# An antibody Fv against a DUF2283 protein

The target is a DUF2283 domain-containing protein from a marine sediment metagenome.

Target sequence: MIKHVEYDRKANAIYIYFSDKAVAHTKKLDDMRYIDYDSEDAIVGVELLRVNDAVITDNLPNRAEIERALANKGIRAYA

Starting heavy chain (HC) and light chain (LC), each numbered sequentially: VH: DVQLQESGPGLVKPSQSLSLTCSVTGYEINRIHPLSWIRQFPGNKLEWMGYIIVGDYTNFNPSLKSRFSITRDTSKNQFFLKLNSVTTEDTATYYCTRIQFGSYAMDFWGQGTSVTVSS VL: DIQLTQTTSSLSASLGDRVTISCRASQDISNELNWYQQKPDGTVKLLIYYASKLYSGVPSRFTASGSGRDYSLAISNLEQEDIATYFCQQYNDDVLTFGGGTKLEIK

Predicted starting complex, target first:
Amino acid sequence: MIKHVEYDRKANAIYIYFSDKAVAHTKKLDDMRYIDYDSEDAIVGVELLRVNDAVITDNLPNRAEIERALANKGIRAYA
Amino acid sequence: DVQLQESGPGLVKPSQSLSLTCSVTGYEINRIHPLSWIRQFPGNKLEWMGYIIVGDYTNFNPSLKSRFSITRDTSKNQFFLKLNSVTTEDTATYYCTRIQFGSYAMDFWGQGTSVTVSS
Amino acid sequence: DIQLTQTTSSLSASLGDRVTISCRASQDISNELNWYQQKPDGTVKLLIYYASKLYSGVPSRFTASGSGRDYSLAISNLEQEDIATYFCQQYNDDVLTFGGGTKLEIK
């Protein structure tokens, strides 16, 4: 469940918050997509970079919810 | 844990350029959080100098005009300050920081490095 | 640029006291204000972000409030480790600025 979405158009980046807990480790999907986890391996957030180009949503947690959030920001998503 | 560490010369002559390095561990600098330089003058006044974000977009304090630049080397996980044409008024303690994306709060600071500009 | 004024440059208090540090902006900054603690050795830590939100790991005896142009940081049950200089910082515009600092001493 998404708690909050931060979008900075100048930075060309989005951070999607799932919890307020501290980040303990990060999974790198690629140079544009990172998943942050707490110390209990629960998702803290999703970091999306270069979002004006496009965002690949494959393997993202809560993919449908994220795709809706991207659409609301006018960001094209790909499978 | 995220750690930042400043390094560089402690003494620079007027009219020369100041170059400092920030070495970052525990955080990959090619990620979302901006990276920033702050300086503290004698008498405790803090001045934000600028930040760099992913994609190399920069935002600099207008007070520094064209004298100031920030660059980075993601392969070494380092970012750099360069300040040209220094004067004694640039004598300060220099800090590198990480800025929390969204709140623009500097959530991690280096320990600071003292720089004196003197002939 | 947005100026931040901390009218009290230093204050003295006793262990166990409650103190309040003020920060006034030259214009409405819509809660876009953070608070920092700088220890005597130069170490700086984030305390409060977005006017009132406590940063992770900061003791709950630190609280903050404010809106518009007027903001404050309160420290309850003062401890020896609270000897420091406290700075506010705004990000309402493109130029980040700091207040002049308030030095807290324990007598």

Nobody has measured binding here; every structure and outcome comes from a predictive model.

## The heavy-chain loops and the target's strands

We begin with HC R31L and HC I53V. R31, in CDR-H1, forms salt bridges with the target's D36 and E47, hydrogen-bonds to its T26 and lies against its Y34. I53, in CDR-H2, touches target A11. The result is a large predicted loss, and the model cannot place the antibody reliably. Leucine has no charge to offer those acids, which is the likelier cause, though the swaps come together. We keep the start as our working design.

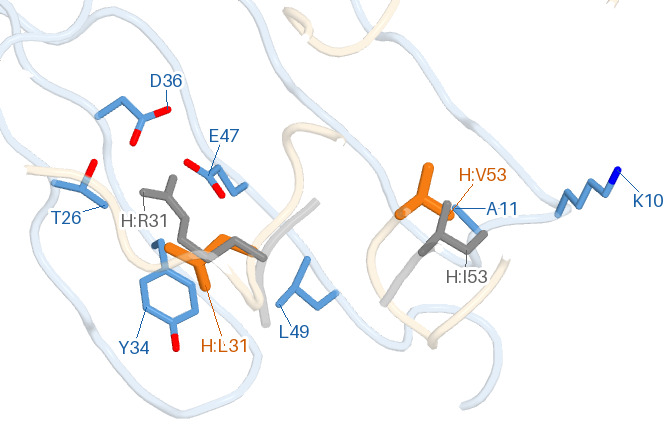
HC R31L and I53V near target A11, D36 and E47, with old side chains gray, new ones orange and target residues blue. Dashes in these pictures mark polar contacts in a single prediction; some don't hold up in repeat predictions, and the text doesn't count them.

Next come HC F101W and HC Y104R, both in CDR-H3. F101 rests on the target's E6, D8, A13 and Y15, while Y104 only grazes its D8. This variant scores below the working design. Tryptophan keeps E6 and D8 but loses A13 and Y15, arginine finds no lasting partner, and HC I32 leaves target L49. The larger ring may fit this spot poorly.

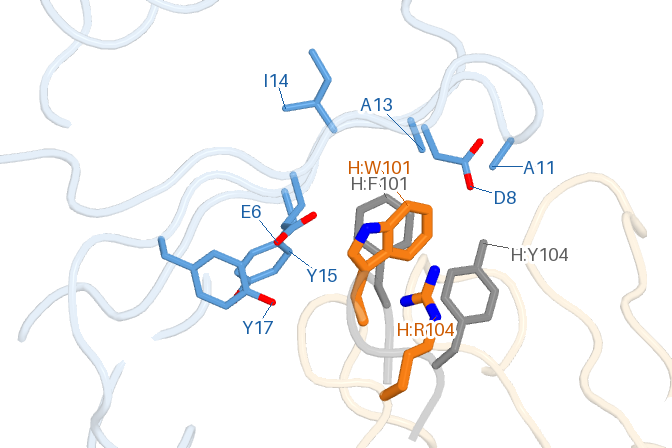
HC F101W and Y104R beside target E6, D8, A13 and Y15.

Now take HC V54M with HC Q100L. V54 sits against target L49, and Q100 brushes target Y17. The calculation disfavors the pair. Methionine still reaches L49 and leucine has no regular contact, so the interface changes too little to explain the loss.

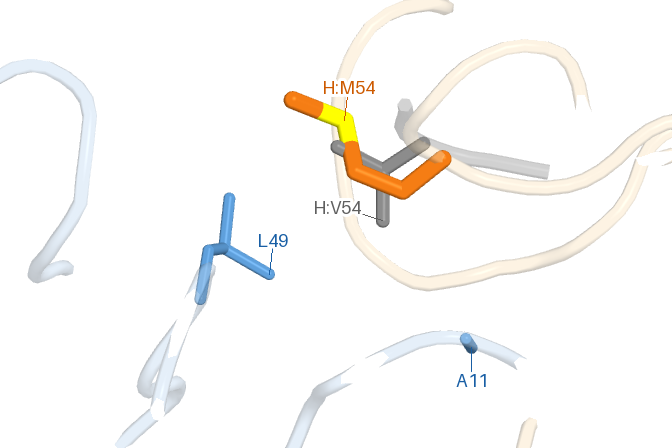
HC V54M with target A11 and L49.

What about HC I32T and HC G102F? I32 nestles among the target's A13, I14, Y15, E47 and L49, with a backbone hydrogen bond to E47. G102 just skims target E6. The variant comes out far behind in the prediction, with no trustworthy binding geometry. Threonine may be too small and polar for this largely nonpolar patch, or phenylalanine may crowd CDR-H3.

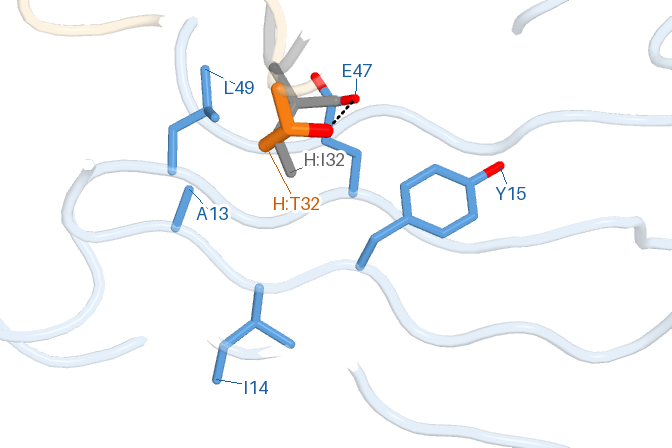
HC I32T among target A13, I14, Y15, E47 and L49.

HC R31W and HC I32S replace two neighbors: the arginine paired with target D36 and E47, and the isoleucine on the adjoining patch. Binding is predicted to be much weaker, and the model settles on no dependable complex. Removing the charge and the nonpolar side chain together probably leaves CDR-H1 little to hold with.

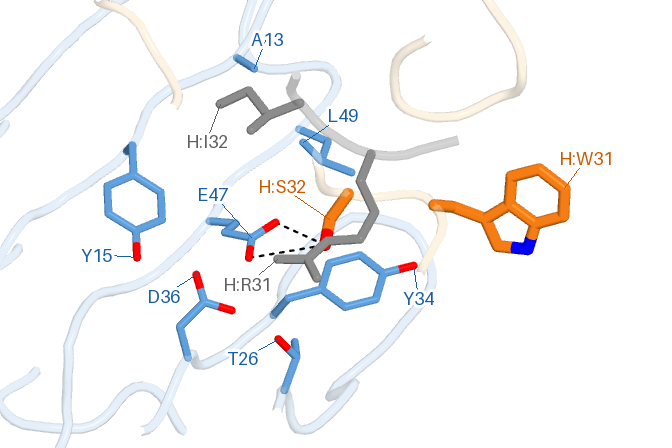
HC R31W and I32S facing target Y15, Y34, D36, E47 and L49.

With HC I53Y and HC F101N, we change the contact with target A11 and the ring lying across target A13 and Y15. The calculation strongly disfavors this variant and leaves its placement uncertain. Asparagine cannot supply phenylalanine's broad nonpolar face, and tyrosine may be too bulky at 53; either could be responsible. We are still working from the starting design.

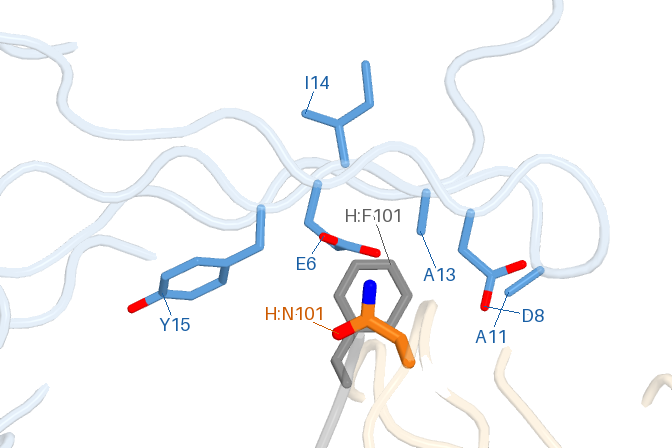
HC F101N near target E6, D8, A13 and Y15.

## CDR-H2, the light chain and the edges of the site

HC G55N and LC L96F both alter residues that have no sustained contact with the target. Here we get a predicted gain, and both swaps enter the working design. N55 hydrogen-bonds to the backbone of target K10 and A11 and leans on A11, while F96 stays clear. A loop's exposed backbone is a natural partner for a polar side chain, so that plausibly helps, though an indirect effect of F96 is possible.

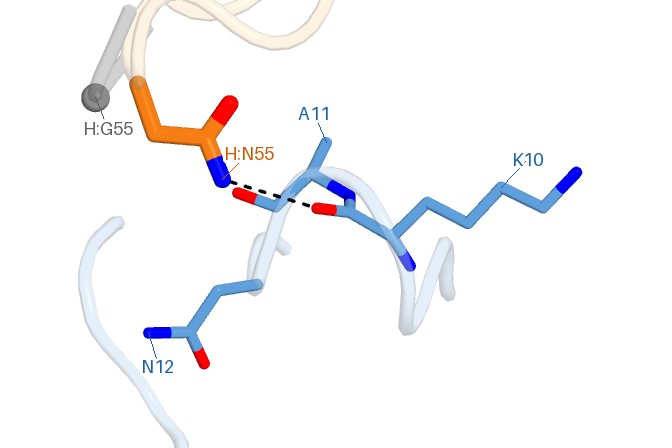
HC G55N beside target K10, A11 and N12.

Consider HC N30F and HC G102R. N30 lightly touches the target's Y34 and L49, and G102 its E6. The prediction is essentially unchanged, so neither swap is kept. F30 only grazes L49, but R102 forms salt bridges with E6 and D8. Meanwhile, HC I32 loses target I14, and HC Q100 and the HC F101 backbone lose hydrogen bonds to target Y17. The new charge pairs may simply be offset by what slips elsewhere.

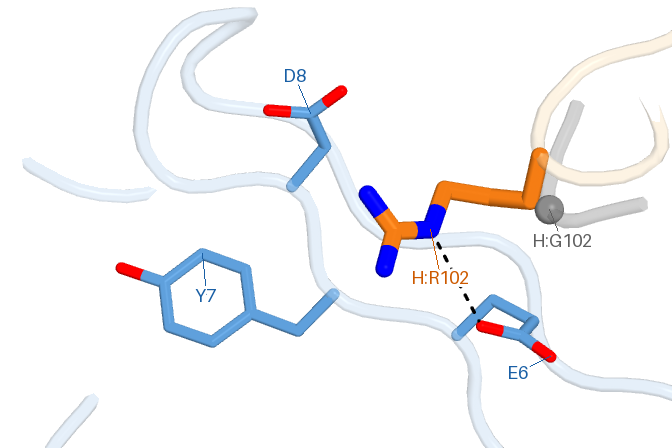
HC G102R with target E6, Y7 and D8.

HC R31H comes with LC S56V. R31 holds the salt bridges to target D36 and E47; S56, in CDR-L2, touches target A22 and hydrogen-bonds to its backbone. This variant scores far below the working design. Histidine touches T26 and Y34 and hydrogen-bonds to E47, but makes neither salt bridge. Valine lets go of A22, and HC E28 loses target K28 and Y34. A short, mostly neutral histidine seems a poor substitute for arginine, although the other losses may matter too.

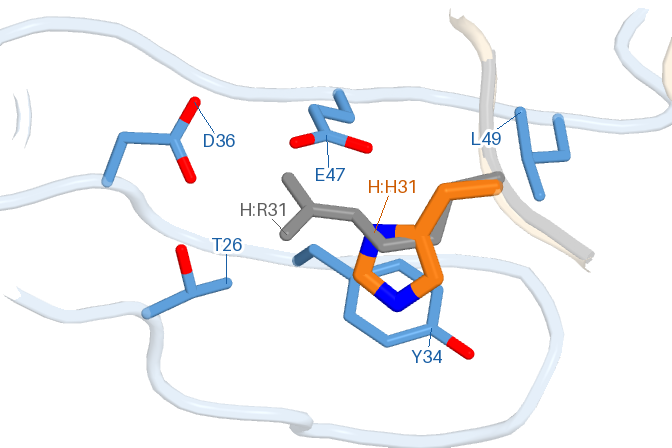
HC R31H near target T26, Y34, D36 and E47.

Back in CDR-H1, HC N30G removes a faint contact with target Y34 and L49, and HC I32Q replaces the isoleucine beside them. The predicted loss is large. G30 still skims L49. Q32 keeps target Y15 and E47, including the backbone bond, but gives up A13, I14 and L49. HC N55 and Q100 also lose hydrogen bonds, to target A11 and Y17. A polar amide probably suits this patch poorly.

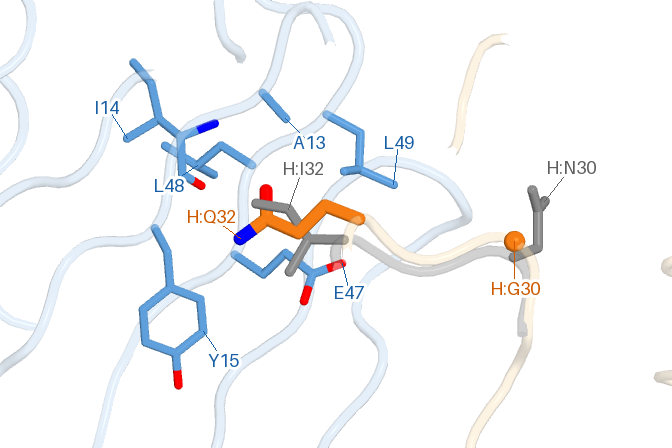
HC I32Q and N30G near target A13, Y15, E47 and L49.

HC P34G changes a proline that makes no regular target contact, and HC Q100L replaces the glutamine now hydrogen-bonded to target Y17. The pair comes out ahead in the prediction and joins the working design. Neither new residue engages the target, and hydrogen bonds from HC N55 to target A11 and from the HC F101 backbone to target Y17 disappear. Contacts do not explain this gain. Glycine might let CDR-H1 settle differently, but that is conjecture, and Q100L also appeared in a variant that fell behind.

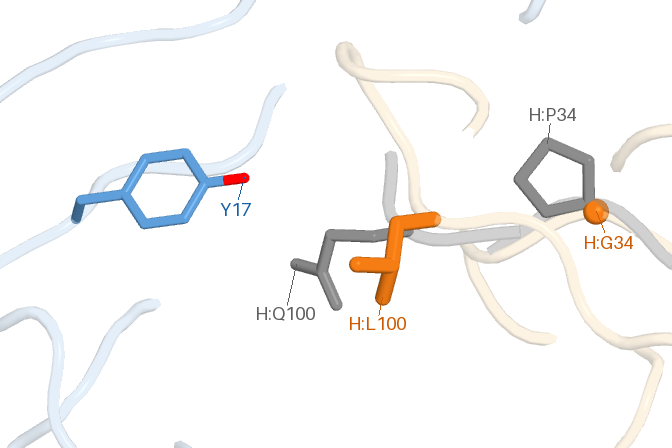
HC Q100L and P34G, shown with target Y17.

Now for HC I53A and HC N55S. I53 touches target A11, and N55 hydrogen-bonds to the backbone of target K10. This variant is predicted to bind more tightly, so we carry both swaps forward. Alanine still meets A11; serine keeps the K10 bond and also touches A11. HC Y104 gains a hydrogen bond to target D8, while HC R31 loses its bond to target T26. Smaller side chains may let CDR-H2 sit more comfortably against the target's loop.

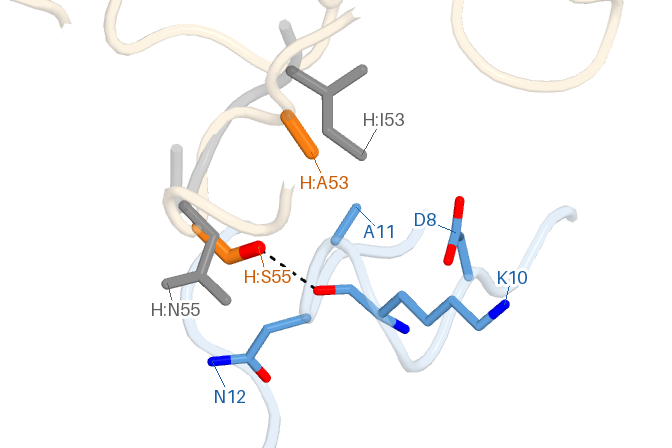
HC N55S and I53A beside target D8, K10, A11 and N12.

## The aromatic contacts and their neighbors

HC E28F is paired with HC G102H. E28 has a salt bridge to target K28 and a hydrogen bond to target Y34; G102 grazes target E6. The outcome is a predicted loss. Phenylalanine finds no stable contact, although histidine rests on E6 and HC F101 picks up target Y7 and A11. Those additions apparently cannot make up for glutamate's polar interactions.

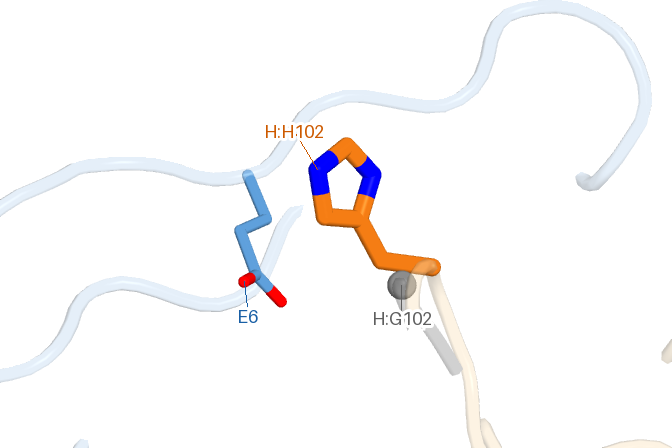
HC G102H next to target E6.

Then we have HC Y57Q and HC F101Y. Y57 lies along target K10 and hydrogen-bonds to it, and F101 now covers target E6, D8, A13, I14 and Y15. The calculation heavily disfavors the combination. Glutamine touches K10 without the hydrogen bond. Y101 bonds to the backbone of D8 and A13 but loses I14, which HC I32 picks up. Burying a hydroxyl may cost more than its bonds repay, or the missing ring at 57 may be the problem.

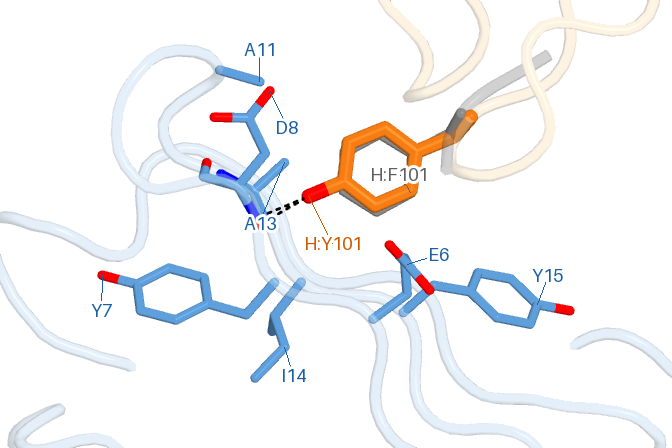
HC F101Y among target E6, D8, A13, I14 and Y15.

HC I32Y and HC Y57E change the isoleucine on target A13, Y15, E47 and L49 and the tyrosine along target K10. The variant lands far behind in the prediction. Y32 keeps Y15 and E47 but loses A13 and L49, perhaps because its ring cannot fit where isoleucine does. E57 hardly reaches K10: opposite charges do not guarantee a salt bridge.

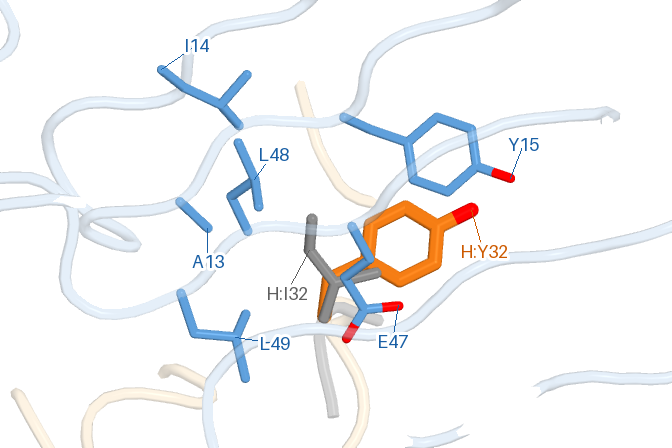
HC I32Y near target A13, Y15, E47 and L49.

At the same positions, HC I32L puts an isomer on the patch around target Y15, and HC Y57G removes the side chain facing target K10. Predicted binding is far weaker. Leucine retains Y15, E47 and L49 but misses A13. Glycine makes no lasting contact, and HC E28 loses target K28 and Y34. Isoleucine's branching may matter, but we cannot separate that from losing the tyrosine.

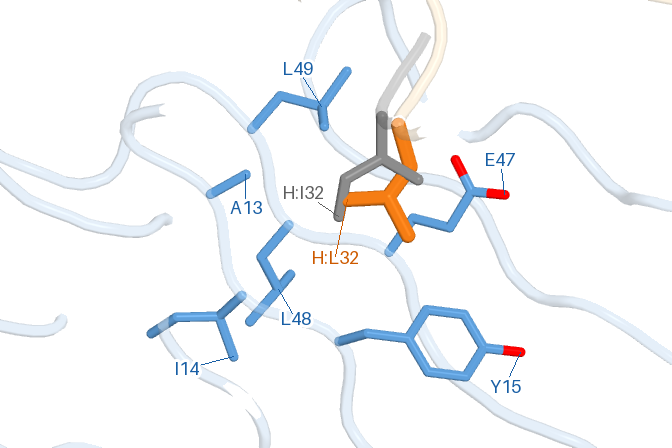
HC I32L with target A13, Y15, E47 and L49.

In CDR-H3, HC F101I replaces the ring spanning target E6, D8 and A13 to Y15, and HC G102P replaces the glycine near E6. This scores well below the working design. Isoleucine reaches only D8, proline touches E6, and HC I32 loses target L49, though LC D94 gains a salt bridge to target K10. Nonpolar character alone seems insufficient at 101, and proline may also distort the loop.

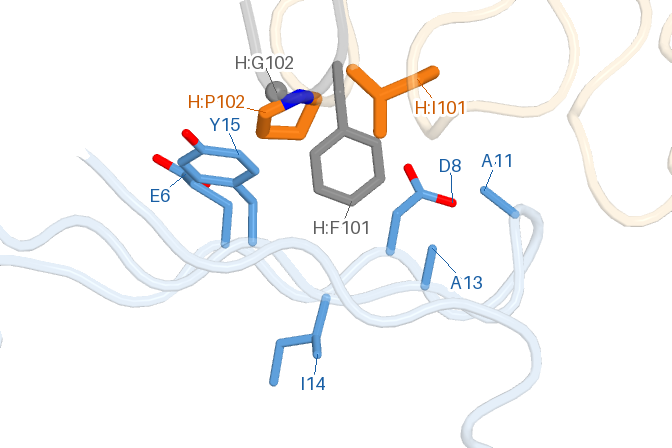
HC F101I and G102P beside target E6, D8, A13 and Y15.

HC S55N restores asparagine where serine touches target A11 and bonds to the K10 backbone, while HC I99Q changes a residue with no regular target contact. The prediction stays about level, and the working design stands. N55 bonds to the backbone of both K10 and A11; Q99 stays clear. HC R31 regains target T26, but HC Y57 loses its hydrogen bond to K10. Either polar residue appears acceptable at 55.

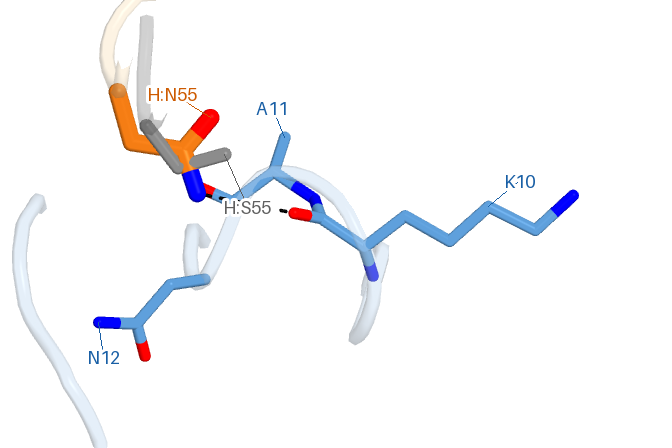
HC S55N alongside target K10, A11 and N12.

## What this target wants

The best design carries HC P34G, I53A, G55S and Q100L, plus LC L96F. It scores far above the start, with a confidently predicted interface.

Final sequences: VH: DVQLQESGPGLVKPSQSLSLTCSVTGYEINRIHGLSWIRQFPGNKLEWMGYIAVSDYTNFNPSLKSRFSITRDTSKNQFFLKLNSVTTEDTATYYCTRILFGSYAMDFWGQGTSVTVSS VL: DIQLTQTTSSLSASLGDRVTISCRASQDISNELNWYQQKPDGTVKLLIYYASKLYSGVPSRFTASGSGRDYSLAISNLEQEDIATYFCQQYNDDVFTFGGGTKLEIK

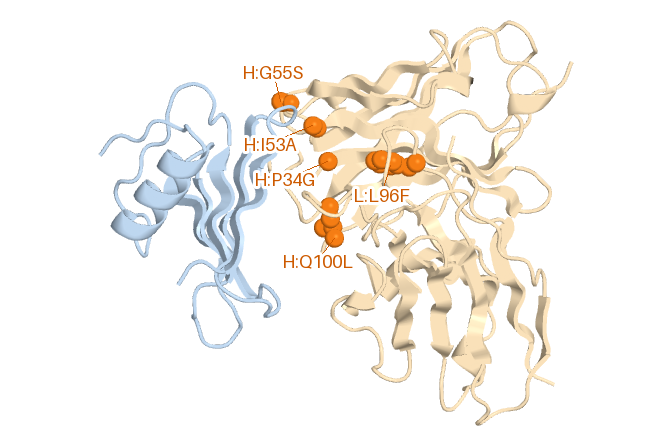
The final complex, with the target pale blue, the antibody pale orange and side chains that differ from the start as orange spheres.

Since every swap had a partner, the lessons are inferences. The predictions favor keeping three heavy-chain anchors: R31 for the target's acidic D36 and E47, I32 for its patch around A13, Y15 and L49, and F101 as a flat, nonpolar ring over its D8, A13 and Y15. Every variant changing one of these falls behind, even with a similar side chain.

Around them, the predictions favor an acid at HC 28 for target K28, valine at HC 54 against target L49, and tyrosines at HC 57 and 104 for target K10 and D8. The target's K10–A11 loop appears to suit a small side chain at HC 53 and serine or asparagine at HC 55, able to bond to its backbone.

The calculations argue against losing the anchors' charge or shape, and against trading established contacts for new ones. They favor leaving that core intact and adjusting the residues around it.